# Mutating a nanobody against a DUF2795 protein

The target is a DUF2795 domain-containing protein from Cupriavidus.

Target sequence: MTTRTKQDHGTRSQAGEQGGKSGGGEDTGMPNPIELQRALKGVDYPASRDQLLDKAREAGADASITEALEGIPDREYEDPAQVSEAVAHKR

Starting nanobody, numbered sequentially: QVQLQESGGGLVQPGGSLRLSCIASGRTSSIYLMGWFRQVPGKERTFVSGILWRIGVTYYVNSVKGRFTISRDRAKNTVYLQMNSLKPEDTAVYYCAAVLNYDYTDYWGQGTQVTVSS

All structures and binding effects here come from computational prediction, not laboratory measurement.

## N101G and Y102A

The N101G/Y102A mutant underperforms the starting design in silico. In the binder's CDR3, Asn101 and Tyr102 originally lie against target Asp79 and hydrogen-bond to the backbone at Ala81 and Glu78, respectively. Glycine and alanine lack those polar side chains, and no reliable pose emerges.

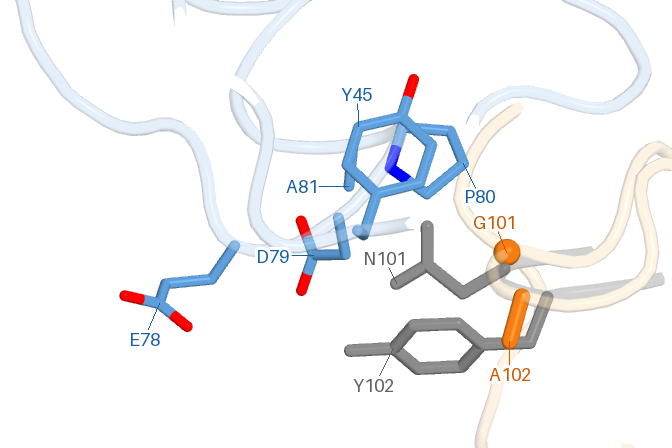
N101G and Y102A overlaid on the earlier pose near target Glu78, Asp79 and Ala81, with old side chains gray, new ones orange and target residues blue. Throughout, dashed lines are the polar contacts of just the one model drawn; the text goes by what most predictions agree on, which may be fewer bonds.

## I55M

I55M brings a large predicted loss. Ile55, in CDR2, rests against target Glu85, whereas the methionine mutant cannot be placed confidently. A compact, branched side chain may suit this helix surface better than a long, flexible one.

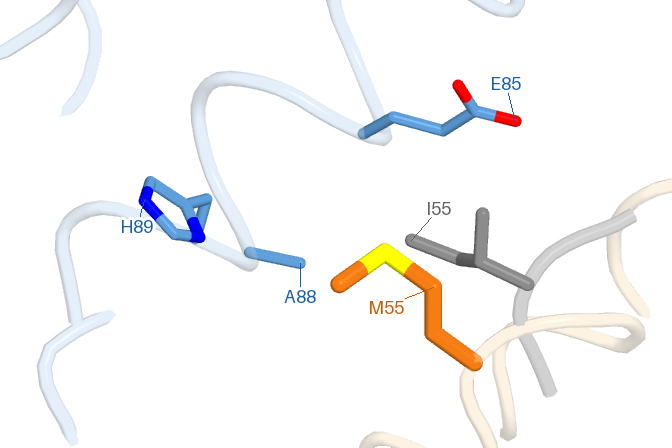
I55M beside target Glu85, Ala88 and His89.

## Y32F

Y32F is predicted to be beneficial and becomes the best design so far. In CDR1, Tyr32 contacts target Pro80, Ala81 and Ser84; as the pose shifts, phenylalanine trades Ser84 for Gln37. Removing the hydroxyl plausibly suits the nonpolar proline and alanine.

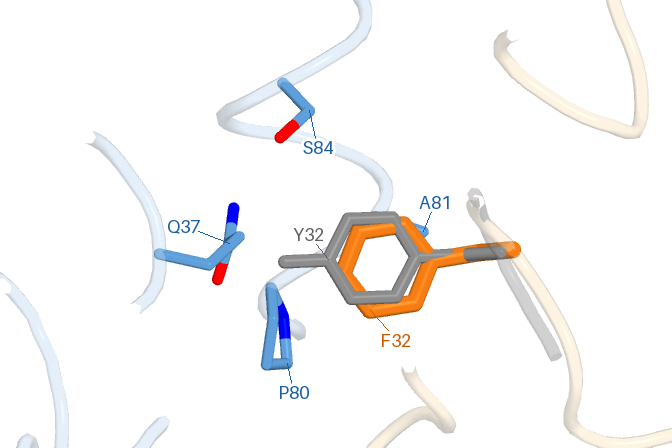
Y32F among target Gln37, Pro80, Ala81 and Ser84.

## T58P and V99L

Predicted binding is much weaker with T58P and V99L. In CDR3, Val99 only grazes target Ile34, while leucine reaches both Ile34 and Gln37. However, the binder shifts and Asn101 loses its hold on target Asp79 and Ala81. Position 58 makes no steady contact either way, but proline might distort CDR2.

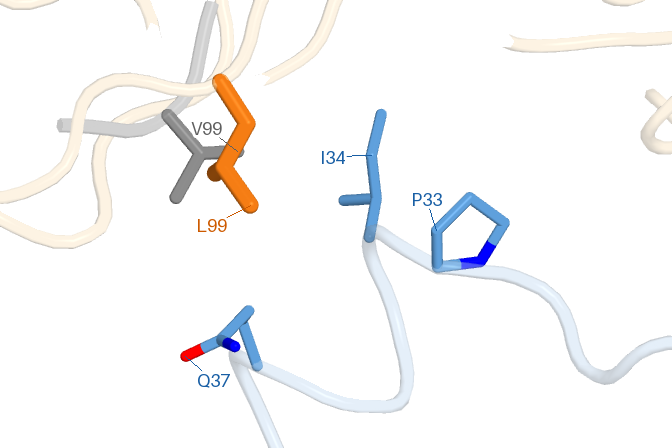
V99L near target Pro33, Ile34 and Gln37.

## F32L and D106L

Combining F32L with D106L gives a far poorer predicted binder. Leu32 keeps target Gln37 and Ala81 but loses Pro80, and CDR3 position 106 gives up a glancing contact with Lys41. The binder's Tyr104 also loses its hydrogen bond to the target's Val43 backbone. Either mutation could be responsible.

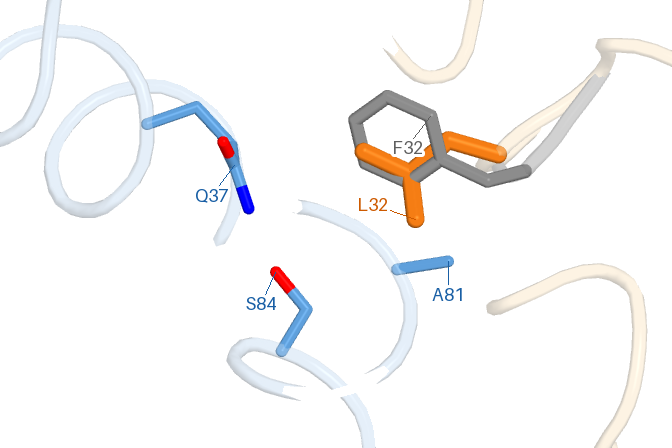
F32L near target Gln37, Ala81 and Ser84, with the old binder overlaid on the new pose.

## L33F and D106L

The L33F/D106L mutant outperforms the best design so far in silico and replaces it. In CDR1, Phe33 covers target Pro33 and Ile34, as leucine did. Leu106 now meets Ile34 instead of brushing Lys41, and binder Val99 settles against Ile34 too. A fuller hydrophobic cluster probably helps, though the credit cannot be divided.

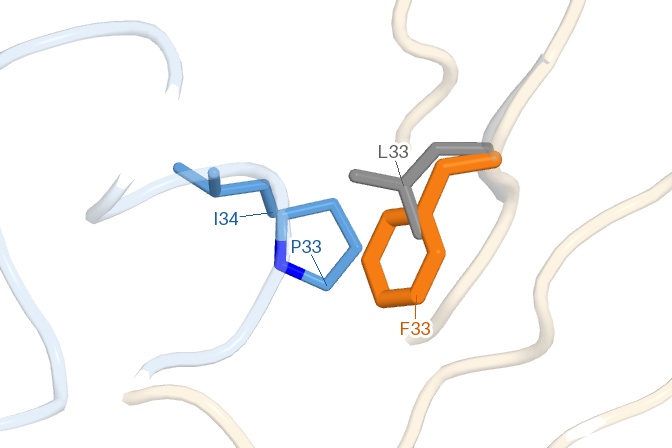
L33F against target Pro33 and Ile34, with the old binder overlaid on the new pose.

## S29F and V99L

S29F with V99L yields a predicted gain, and both are carried forward. Leu99 extends valine's contact with target Ile34 to Pro33, and the binder's framework Phe47 joins in at Ile34. CDR1 position 29 has no lasting contact before or after. Better hydrophobic packing is a plausible cause, and the result casts suspicion on T58P in the earlier pairing.

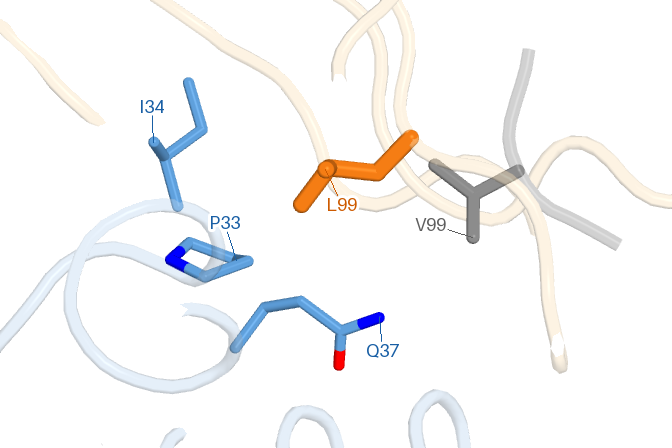
V99L beside target Pro33, Ile34 and Gln37.

## F32Y and Y102I

Together, F32Y and Y102I are predicted to be deleterious. Position 32 keeps target Pro80 and Ala81. Tyr102, however, had lain against Tyr45, Asp79 and Pro80 while hydrogen-bonding to the Glu78 backbone, and isoleucine maintains none of this. That seems the likelier cause, although the restored hydroxyl at 32 may contribute.

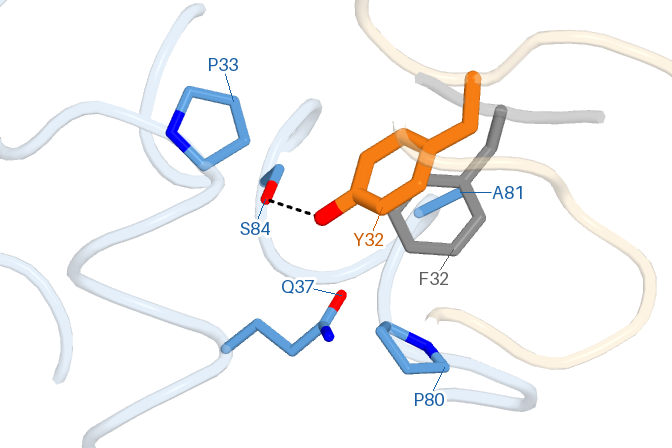
F32Y near target Gln37, Pro80, Ala81 and Ser84.

## V57A and N101V

The V57A/N101V pair is predicted to be roughly neutral and is not kept. In CDR2, alanine retains only a trace of valine's contact with target Ala88. Val101 still touches Asp79 but cannot form asparagine's hydrogen bonds to Asp79 and Ala81. Those bonds appear dispensable here, perhaps because they merely replace bonds to water.

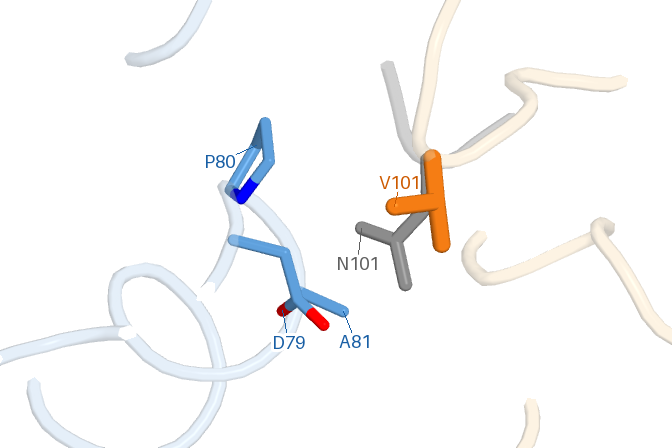
N101V beside target Asp79, Pro80 and Ala81.

## N101E and Y104K

With N101E and Y104K, the predicted loss is large. Glu101 puts a negative charge beside target Asp79, where asparagine offered a hydrogen bond, so repulsion is likely. Lys104 only skims Gln37, whereas tyrosine contacted Gln37, Lys41 and Gly42 and bonded to the Val43 backbone. Both changes may matter.

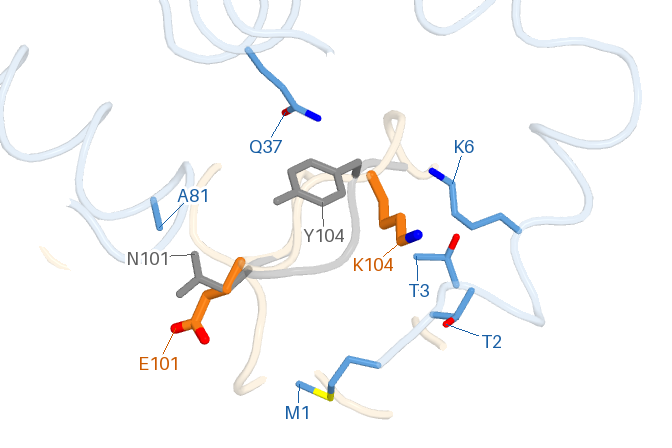
Y104K and N101E with target Met1, Thr2, Thr3, Lys6, Gln37 and Ala81, the old binder overlaid on the new pose.

## T58K and Y104H

T58K plus Y104H leaves predicted binding about the same, and neither is adopted. His104 holds none of tyrosine's contacts, while Lys58 brushes target Glu26 and binder Asn101 gains packing against Ala81. Unless these additions compensate, Tyr104 is less important than it looks, which points toward Glu101 in the previous mutant.

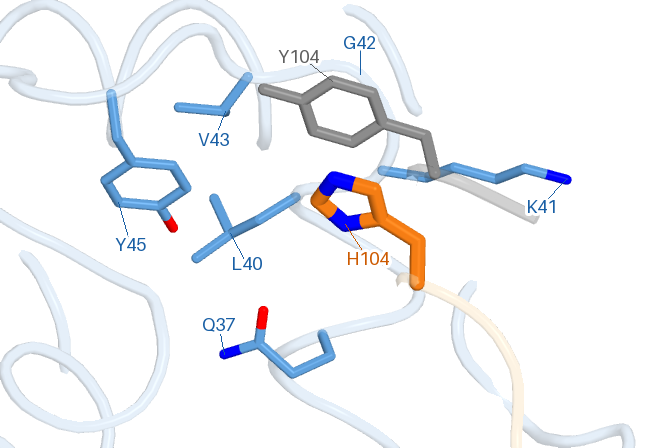
Y104H near target Gln37, Lys41, Gly42 and Val43.

## L52H and R54G

The L52H/R54G mutant underperforms badly in silico, with no dependable pose. In CDR2, Leu52 had fitted against target Pro33 and Ser84, and Arg54 had formed a salt bridge with Glu85. Histidine makes the first site more polar, while glycine removes the charge and may loosen the loop.

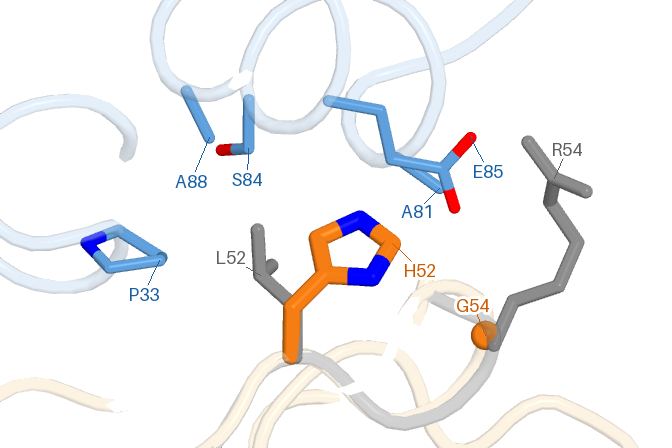
L52H and R54G overlaid on the earlier pose near target Pro33, Ser84 and Glu85.

## F32L, D103E and T105D

F32L, D103E and T105D make a better predicted binder, now the best design so far. Leu32 adds target Gln37 to phenylalanine's contacts with Pro80 and Ala81. In CDR3, position 103 loses a faint Gln37 contact and 105 still has no steady partner. The shifted pose gives binder Arg54 an additional salt bridge, to Asp79, which may help. Leucine is evidently acceptable at 32 in this setting, but no mutation earns sole credit.

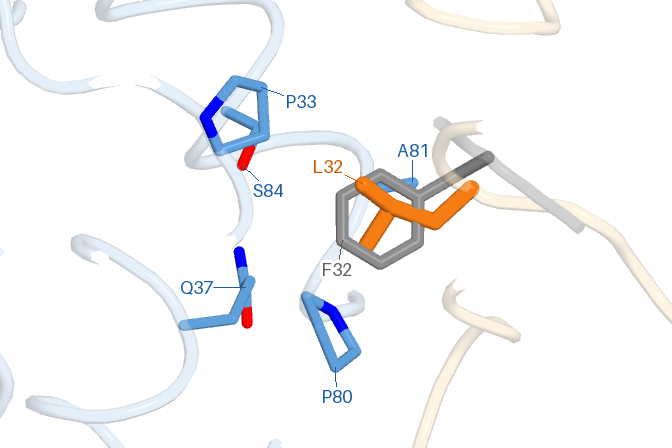
F32L among target Gln37, Pro80 and Ala81.

## L52A and D105A

L52A with D105A is predicted to be strongly deleterious, leaving the pose uncertain. Alanine is probably too short to span target Pro33 and Ser84 as Leu52 does. Asp105 had no steady contact to lose, so suspicion falls on position 52, although an indirect effect through CDR3 remains possible.

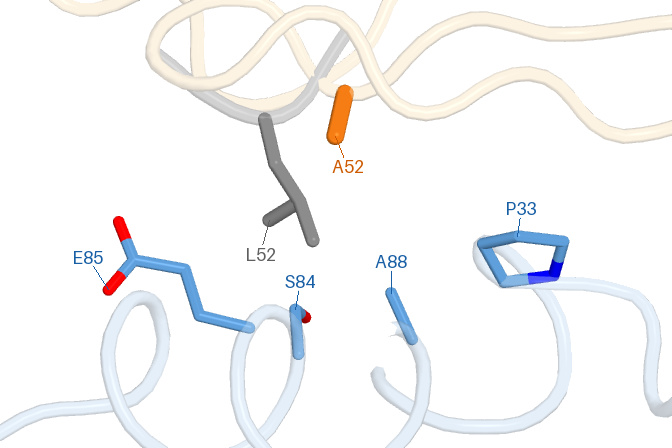
L52A near target Pro33, Ser84, Glu85 and Ala88.

## Y102A

Y102A alone weakens predicted binding. Tyrosine's packing on target Tyr45, Asp79 and Pro80 and its bond to the Glu78 backbone dwindle to a light touch on Pro80. Binder Arg54 also loses its bridge to Asp79. This isolates Tyr102's value, probably as a broad ring tipped with a hydrogen-bonding group.

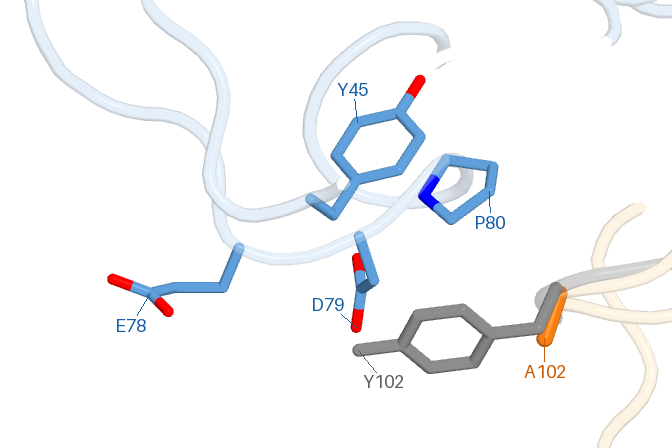
Y102A beside target Tyr45, Glu78, Asp79 and Pro80.

## L32Y and L99V

Restoring the original residues with L32Y and L99V makes predicted binding far weaker. Tyr32 gains target Pro33 and a hydrogen bond to Ser84 but leaves Gln37 and Pro80, while Val99 keeps Ile34 and loses Gln37. The binder's Arg54 and Asn101 both lose their polar links to Asp79. The new hydrogen bond apparently cannot offset these losses.

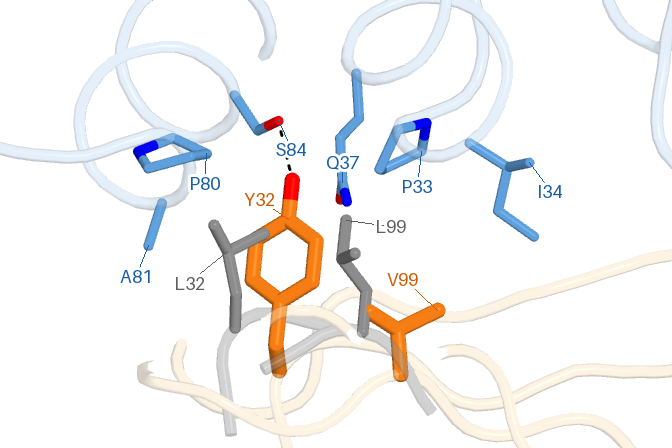
L32Y and L99V among target Pro33, Ile34, Gln37, Pro80 and Ser84.

## The resulting design

The best design overall carries S29F, Y32L, L33F, V99L, D103E, T105D and D106L. It far outperforms the start in silico, and its interface is modelled with confidence.

Final sequence: QVQLQESGGGLVQPGGSLRLSCIASGRTFSILFMGWFRQVPGKERTFVSGILWRIGVTYYVNSVKGRFTISRDRAKNTVYLQMNSLKPEDTAVYYCAALLNYEYDLYWGQGTQVTVSS

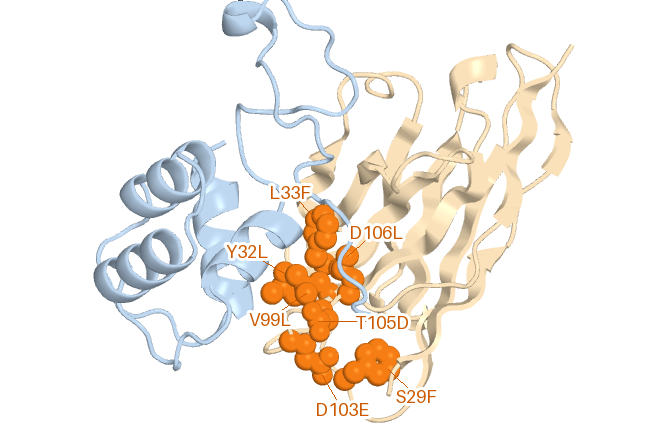
The final complex, with the target pale blue, the binder pale orange and side chains that differ from the start as orange spheres.

## What this target wants

The predictions favor hydrophobic cover for target Pro33 and Ile34, supplied by binder Phe33, Phe37, Leu52, Tyr59, Leu99 and Leu106. They also favor a nonpolar residue at binder position 32, facing Gln37, Pro80 and Ala81: phenylalanine or, depending on the surrounding sequence, leucine.

Along the target's acidic stretch, the preferred arrangement has Tyr102 reaching Glu78 and Asp79, positive Arg54 bridging Asp79 and Glu85, and branched Ile55 against Glu85 and His89. Binder positions 57, 101 and 104 appear more forgiving, with position 101 tolerating an uncharged valine.

The clearest changes to avoid, each tested alone, are methionine at 55, alanine at 102 and tyrosine in place of phenylalanine at 32. On the less certain evidence of paired mutations, the predictions also disfavor shrinking Leu52 or making it polar, removing Arg54, placing proline at 58, and putting a negative charge at 101 beside target Asp79.